Biochemist: The target is an archaeal acylphosphatase-like domain-containing protein: MRKAVKIQITGPIQPLFFKRFIKDKADKLNIRGFIREIPTATTDKKIEIFIEGDEPDVNAMAEICKIGPSQSNMRKIEEKTETFQNFRDFKILNN

The starting binder is a nanobody: QVQLVESGGGLVQAGGSLRLSCAASGFTSSTYTAGWYRQAPGKQRELVAAILSSGYTFYGDSVKGRFTISRGNAKNTVYLQMNSLSVEDTAVYYCARRDSSGSSDTTVTYFDYWGQGTQVTVSS

Predicted structure:
Amino acid sequence: MRKAVKIQITGPIQPLFFKRFIKDKADKLNIRGFIREIPTATTDKKIEIFIEGDEPDVNAMAEICKIGPSQSNMRKIEEKTETFQNFRDFKILNN
Amino acid sequence: QVQLVESGGGLVQAGGSLRLSCAASGFTSSTYTAGWYRQAPGKQRELVAAILSSGYTFYGDSVKGRFTISRGNAKNTVYLQMNSLSVEDTAVYYCARRDSSGSSDTTVTYFDYWGQGTQVTVSS
Repeated sequence: MRKAVKIQITGPIQPLFFKRFIKDKADKLNIRGFIREIPTATTDKKIEIFIEGDEPDVNAMAEICKIGPSQSNMRKIEEKTETFQNFRDFKILNN
Repeated sequence: QVQLVESGGGLVQAGGSLRLSCAASGFTSSTYTAGWYRQAPGKQRELVAAILSSGYTFYGDSVKGRFTISRGNAKNTVYLQMNSLSVEDTAVYYCARRDSSGSSDTTVTYFDYWGQGTQVTVSS
């Protein structure tokens, strides 16, 4: 069964380190989608993660995103089920 | 009452090995996610390793290939085998546990329960 999830995390996050942590884990679980930083007007950072794939793997990956590399770096976590988009890999999106 | 107790810390020479244990008591669930974190003086607490309820494991970049997280046969104990230790591994090591998977819109931390920590000191 296929599943897609969007996760948004807000807090005093180190964006480069966090994005690399998530990219590495997504690749190991063969998860497709993307991670990107959302611009904010505050000192907190906002990270958007889209993950899709087989439901057990997406469930594991969603837990990994919420665990993160540090317990003190998240003020808010939002998770929503989304429509499958058919990404071919997992990418860090930047401009 | 529920409790997590770390053991197995201590002083070890660089290149050596230690095995940390996290003994859980008072918990009624056999399905859980566990993790090991560490904090060195002046540094942020960092993830060392985690083992999910599914059995999937993952590691922080600095310990990959040297450390192994596992569960004992009775599943009340979680282990961290630490090999090829260096002075940079010196820290207080904490075990952490969450008995349920799922989303939380407002949690600051994923893990619900934490041990008090065990000191690991690596001398050159």

How does it sit, numbering each chain sequentially rather than by an antibody scheme?

Structural biologist: These structures and binding effects, however plausible, are computed rather than measured. The binder's Leu47, Leu52, Tyr56 and Phe58 cover a helical face that includes the target's Phe21, Leu29, Ala60, Ile64 and Ile67. From CDR3, Tyr110 and Phe111 also meet that Ile67, while framework Tyr37 and Trp114 rest against Gln71 in a target loop.

Biochemist: Does Val108→Gly in CDR3 strengthen the binder's hold?

Structural biologist: Yes, predicted binding is much stronger. Valine only grazes the target's Gln71 and Met74, whereas glycine's backbone hydrogen-bonds to target Asn73 and Met74. Losing the side chain probably lets the main chains approach. The binder's Arg45 also trades its bond to target Ser70 for a backbone pairing with Gln71. This variant becomes the parent sequence.

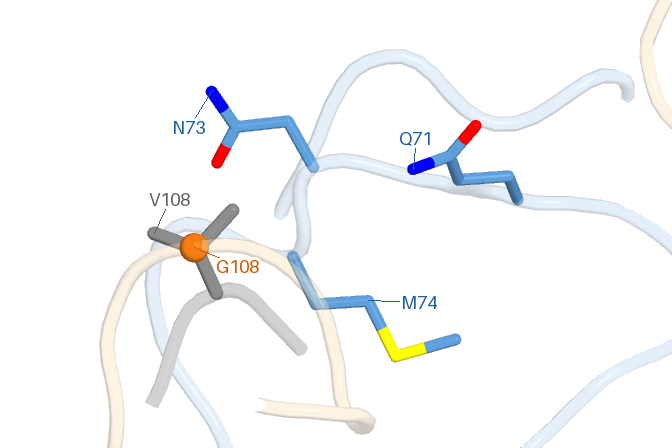
Val108→Gly near target Gln71, Asn73 and Met74, with the old residue gray, the new orange and the target blue. Throughout, dashed lines are the polar contacts of just the one model drawn; only those that persist from model to model count as bonds in the text.

Biochemist: Are Asp105→Ser and Thr107→Gly, also in CDR3, likely to reinforce the interaction?

Structural biologist: No, it is predicted to be left as is. Position 105 still skims the target's Ile77 and Glu78, and glycine gives up threonine's packing against target Arg75, apparently at little cost.

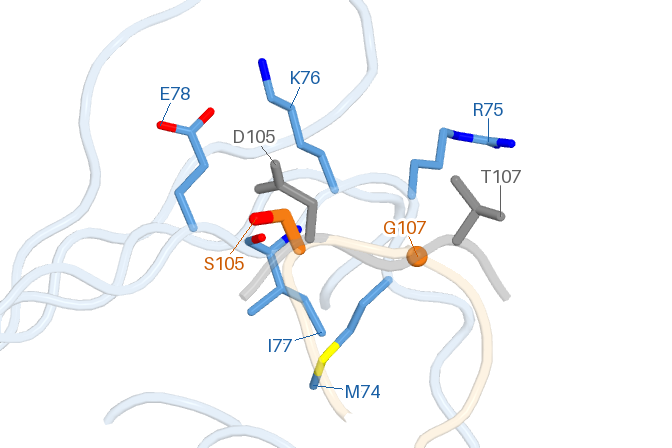
Asp105→Ser and Thr107→Gly beside target Met74 through Glu78.

Biochemist: Is Tyr59→Trp in CDR2 an upgrade?

Structural biologist: No, more of a predicted sidegrade. Both residues hydrogen-bond to the target's Lys25 through their backbone, which may be why exchanging the rings matters little.

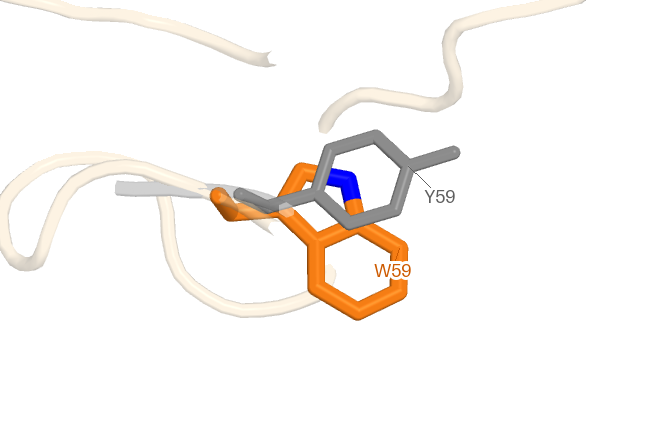
Tyr59→Trp, with no target residue close enough to draw.

Biochemist: Do Ala50→Ile in CDR2 and Thr107→Glu tighten the hold?

Structural biologist: No, modelled binding stays roughly where it was. Isoleucine packs against the target's Ile67, which alanine hardly reaches, but the binder's Leu47 loses that contact. Glutamate only brushes target Arg75, despite their opposite charges. One backbone bond forms elsewhere and two break, so gains and losses may cancel.

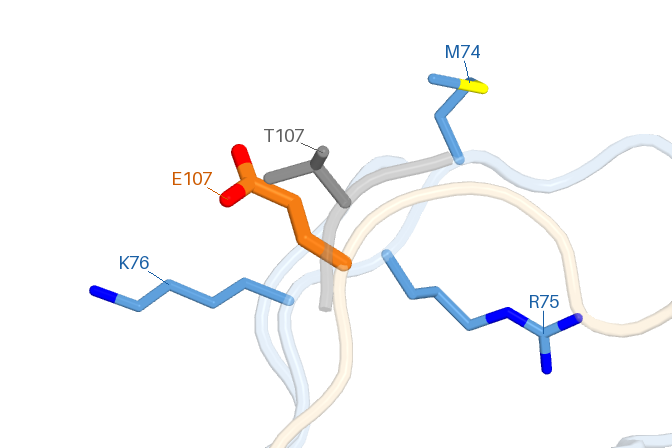
Thr107→Glu beside target Met74, Arg75 and Lys76.

Biochemist: Is Tyr110→Asp in CDR3 likely to reinforce the interaction?

Structural biologist: No, it is expected to be severely undermined. Tyrosine hydrogen-bonds to the target's Glu63 and lies against Lys66 and Ile67. With aspartate, the binder cannot be placed reliably. A short acid would plausibly forfeit the packing and repel that glutamate.

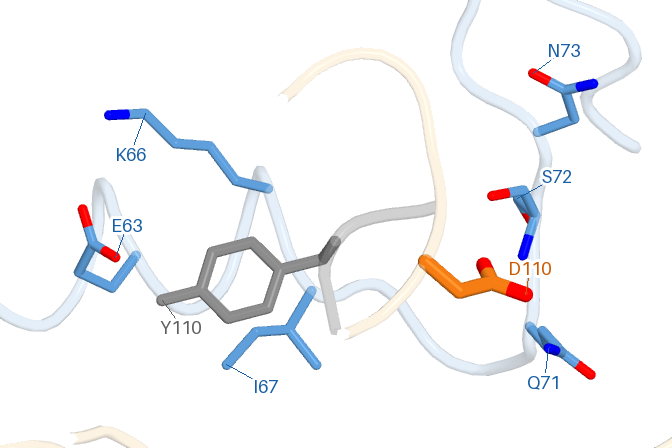
Tyr110→Asp laid onto the earlier pose, near target Glu63, Lys66 and Ile67.

Biochemist: Is Thr107→Phe an upgrade?

Structural biologist: No, a sidegrade in the predictions. The ring keeps threonine's contact with the target's Arg75 and adds Lys76, but the binder's Gly108 loses its bond to target Asn73.

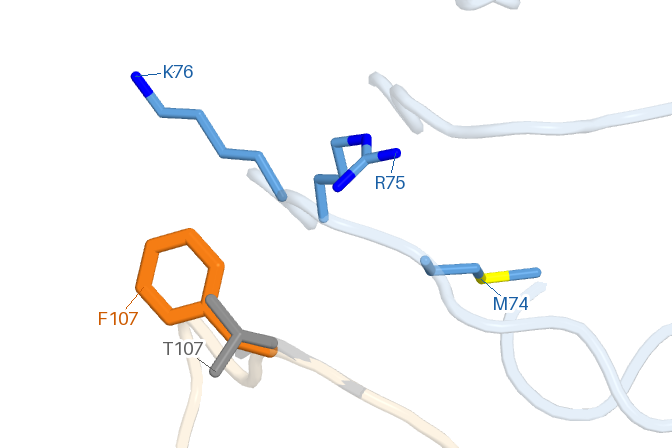
Thr107→Phe beside target Met74, Arg75 and Lys76.

Biochemist: Do the CDR3 swaps Thr106→Asp and Tyr110→Gln strengthen binding?

Structural biologist: No, predicted binding gets far weaker. Position 106, previously in loose contact, pairs backbones with the target's Glu79. Glutamine bonds to the backbone of target Ile67 and rests on Met74, replacing tyrosine's contacts. The binder shifts, and its Tyr37 and Arg45 let go of target Gln71. I suspect the missing tyrosine, though the swaps come together.

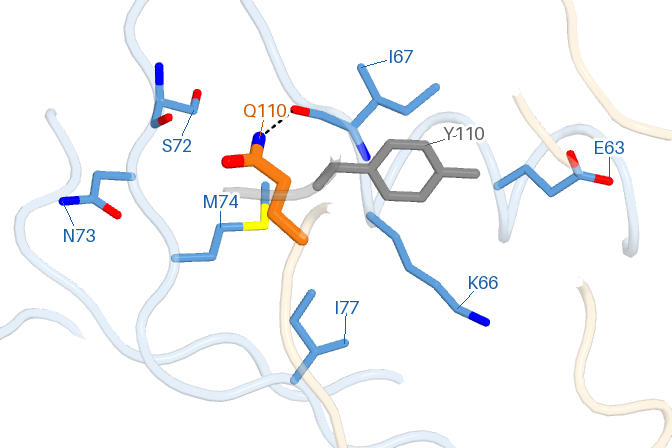
Tyr110→Gln among target Glu63, Lys66, Ile67 and Met74.

Biochemist: Is the interaction likely to be reinforced by Leu52→Arg in CDR2 with Phe111→Asp in CDR3?

Structural biologist: No, the prediction has it badly undermined. Leucine sits against the target's Ala60 and Glu63, and phenylalanine against Ile67, but this variant has no dependable pose. Burying charges in place of those hydrophobic groups is probably costly, though neither swap can be blamed alone.

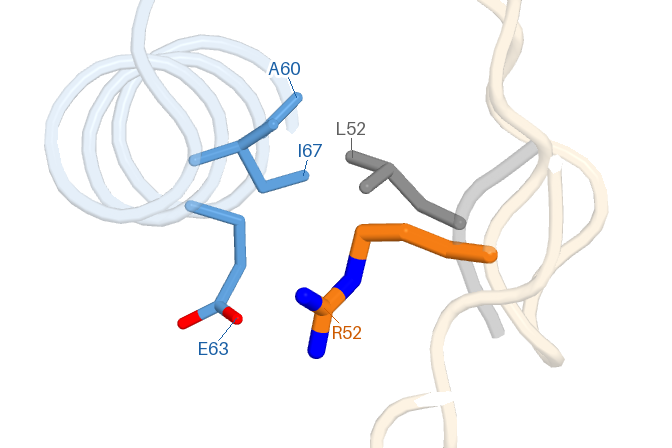
Leu52→Arg laid onto the earlier pose, near target Ala60, Glu63 and Ile67.

Biochemist: Is Tyr110→Leu an upgrade?

Structural biologist: No, a large predicted downgrade, and the binder's placement becomes uncertain. Leucine has neither tyrosine's flat ring nor a hydroxyl for the target's Glu63, so hydrophobicity alone seems insufficient.

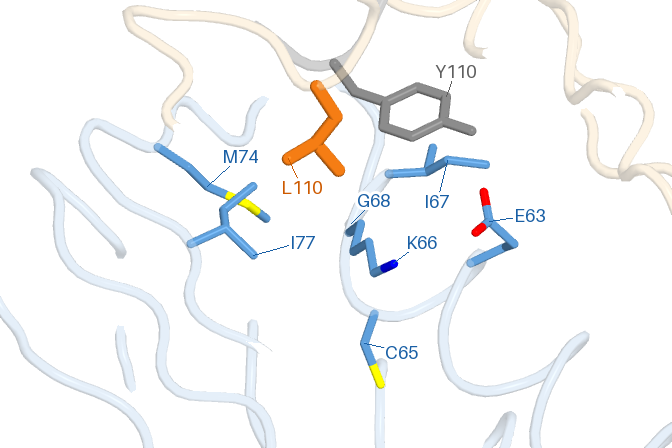
Tyr110→Leu near target Glu63, Lys66, Ile67 and Met74.

Biochemist: Does Phe111→Gly strengthen the hold?

Structural biologist: No, computed binding gets much weaker. The ring that covers target Ile67 is gone, and no trustworthy arrangement emerges. Glycine presumably leaves that hydrophobic spot bare and may also loosen the loop.

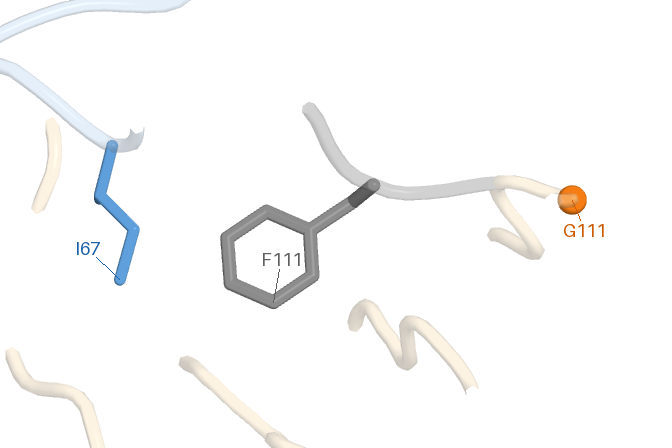
Phe111→Gly laid onto the earlier pose, beside target Ile67.

Biochemist: Is Tyr56→Trp in CDR2 likely to reinforce the interaction?

Structural biologist: No, it is predicted to be greatly undermined. Tryptophan keeps tyrosine's contacts with the target's Leu29 and Ile64 but loses Ala60. Farther off, the binder's Arg45 and Gly108 lose hydrogen bonds to target Gln71 and Asn73. The bulkier ring may nudge the binder out of register.

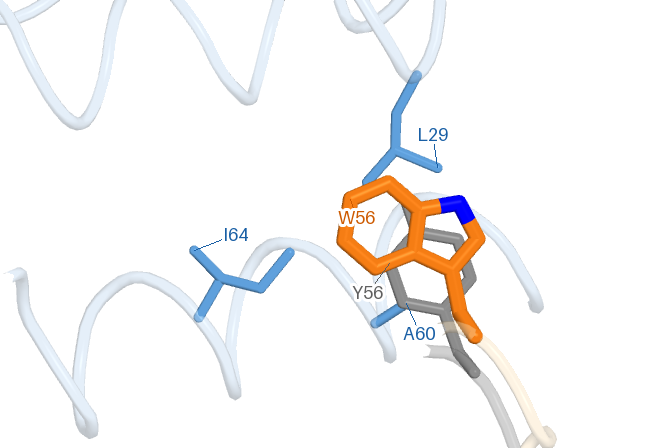
Tyr56→Trp near target Leu29, Ala60 and Ile64.

Biochemist: Is Ser104→Lys in CDR3 an upgrade?

Structural biologist: No, a modelled sidegrade. Serine just reaches the target's Ile77 and Glu79, and lysine finds no lasting partner, so there seems little to lose or gain.

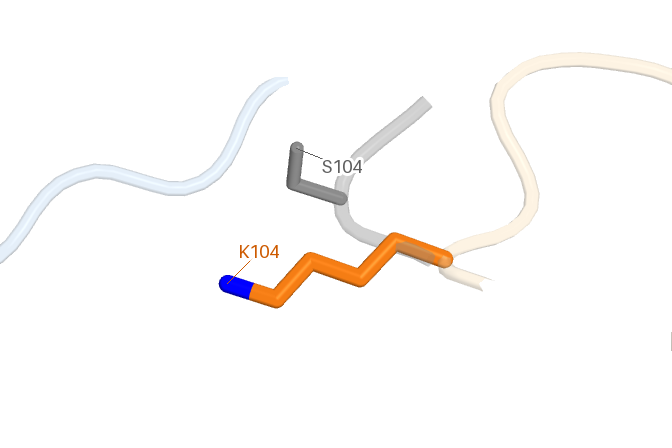
Ser104→Lys, with the old binder laid onto the new pose and no target residue near enough to draw.

Biochemist: Does Tyr56→Leu strengthen binding?

Structural biologist: No, predicted binding gets weaker. Leucine holds the target's Leu29 but loses Ala60 and Ile64. With both a larger and a smaller residue faring worse, tyrosine looks well sized for this patch.

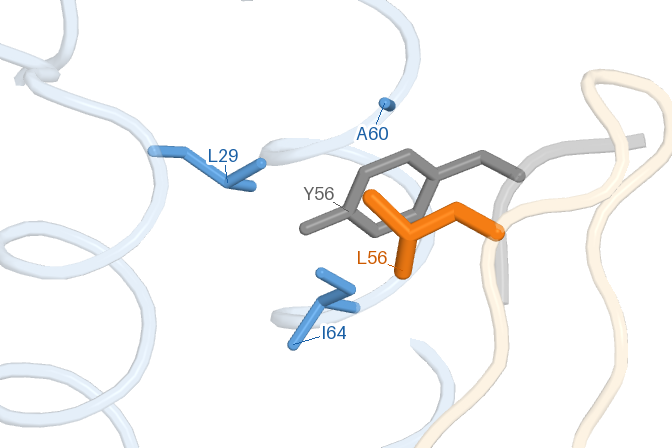
Tyr56→Leu near target Leu29, Ala60 and Ile64.

Biochemist: Are Asp105→Pro and Thr109→Ser in CDR3 likely to reinforce the interaction?

Structural biologist: Yes, it is expected to be reinforced. Their own contacts hardly explain why: position 105 still grazes target Ile77, and 109 still skims Gln71 through Asn73. Elsewhere, the binder's Thr33 and Ser104 gain hydrogen bonds to target Glu63 and Lys66, while its Tyr56 and Gly108 lose target Ala60 and Asn73. Proline might steady the loop, but neither swap is isolated. Both enter the parent sequence.

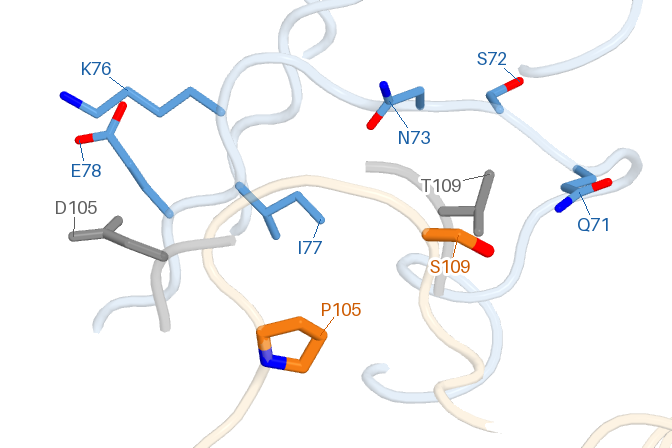
Asp105→Pro and Thr109→Ser near target Gln71 through Asn73 and Lys76 through Glu78.

Biochemist: Is Tyr59→Val with Thr106→Val an upgrade?

Structural biologist: No, a steep predicted downgrade. Position 59 keeps its backbone bond to the target's Lys25. In the parent sequence, Thr106 now pairs backbones with target Ile77, whereas valine merely brushes Met74 and Arg75. The binder also loses Ser104's bond to target Lys66 and Asp61's salt bridge to target Lys25. Either swap could be responsible.

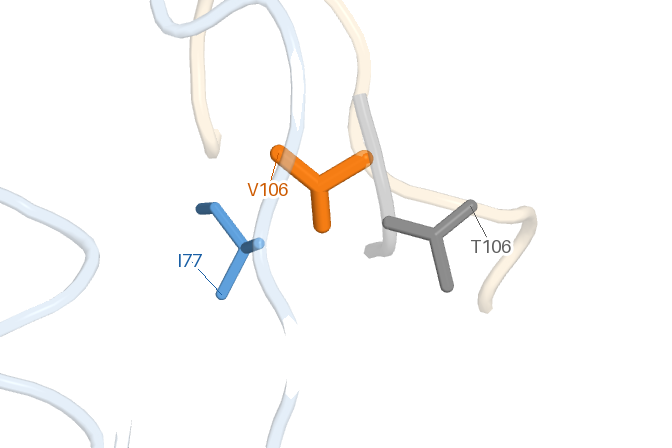
Thr106→Val beside target Ile77.

Biochemist: Does Thr57→Ala in CDR2 strengthen the hold?

Structural biologist: Yes, it strengthens modelled binding, though the contacts do not say why. Neither residue consistently meets the target, and the binder's Thr33 loses its bond to target Glu63. An indirect effect on neighbouring Tyr56 and Phe58 is conceivable. This swap joins the parent sequence.

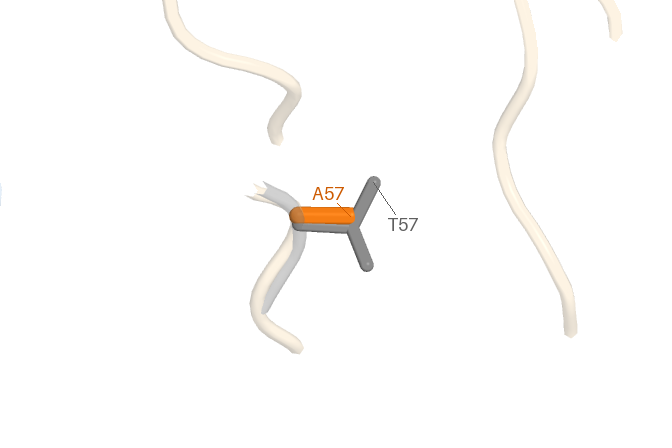
Thr57→Ala, with no target residue close enough to draw.

Biochemist: Is Pro105→Phe likely to reinforce the interaction?

Structural biologist: No, the prediction is that it is undermined. Where proline only grazes the target's Ile77, phenylalanine presses against both it and Lys66, but the binder's Ser104 loses its bond to that lysine. The bond, or proline's stiffness, may be worth more than the added packing.

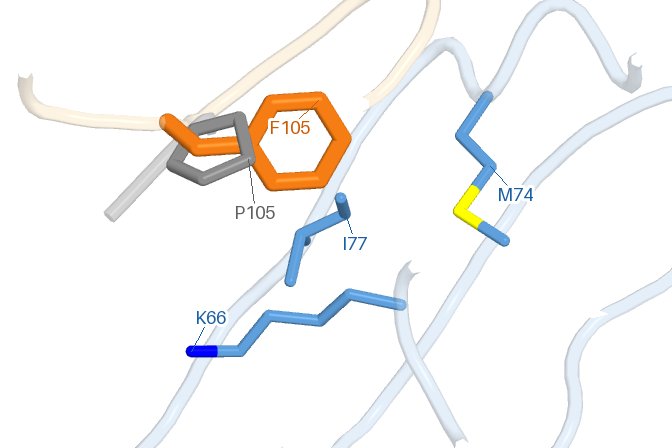
Pro105→Phe near target Lys66, Met74 and Ile77.

Biochemist: Which design comes out best overall?

Structural biologist: The one carrying Thr57→Ala, Asp105→Pro, Val108→Gly and Thr109→Ser. It has a confidently modelled interface and is predicted to bind far better than the start: QVQLVESGGGLVQAGGSLRLSCAASGFTSSTYTAGWYRQAPGKQRELVAAILSSGYAFYGDSVKGRFTISRGNAKNTVYLQMNSLSVEDTAVYYCARRDSSGSSPTTGSYFDYWGQGTQVTVSS

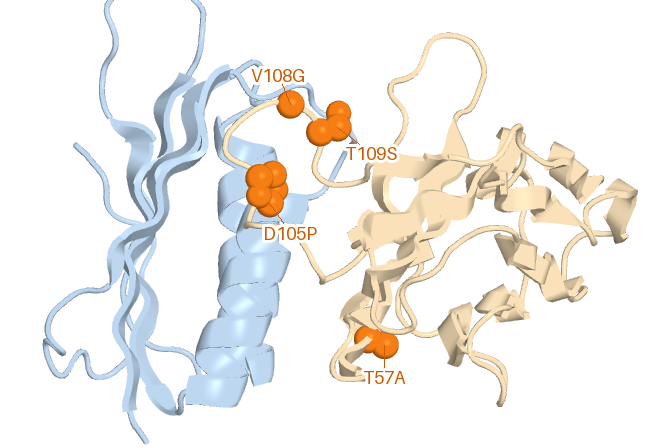
The whole final complex, with the target pale blue, the binder pale orange and the side chains that differ from the start as orange spheres.

Biochemist: So what does this target want from a binder?

Structural biologist: The predictions favor a hydrophobic cover for its helical face, supplied by the binder's Leu47, Leu52, Tyr56, Phe58, Tyr110 and Phe111. The evidence is clearest for tyrosine at 56, the ring at 111 over target Ile67, and tyrosine at 110, which combines packing with a hydrogen bond to target Glu63.

Along the target's loop and strand, they favor backbone pairing: the binder's Arg45, Gly108 and Thr106 with target Gln71, Met74 and Ile77. Glycine at 108 is a large gain, while alanine at 57 and the combination of Pro105 and Ser109 also help. Position 107 tolerates varied side chains.

They disfavor replacing Tyr110, resizing Tyr56, removing the ring at 111 or putting charges into the hydrophobic cover. Extra bulk at 105 or 107 adds contacts without improving predicted binding.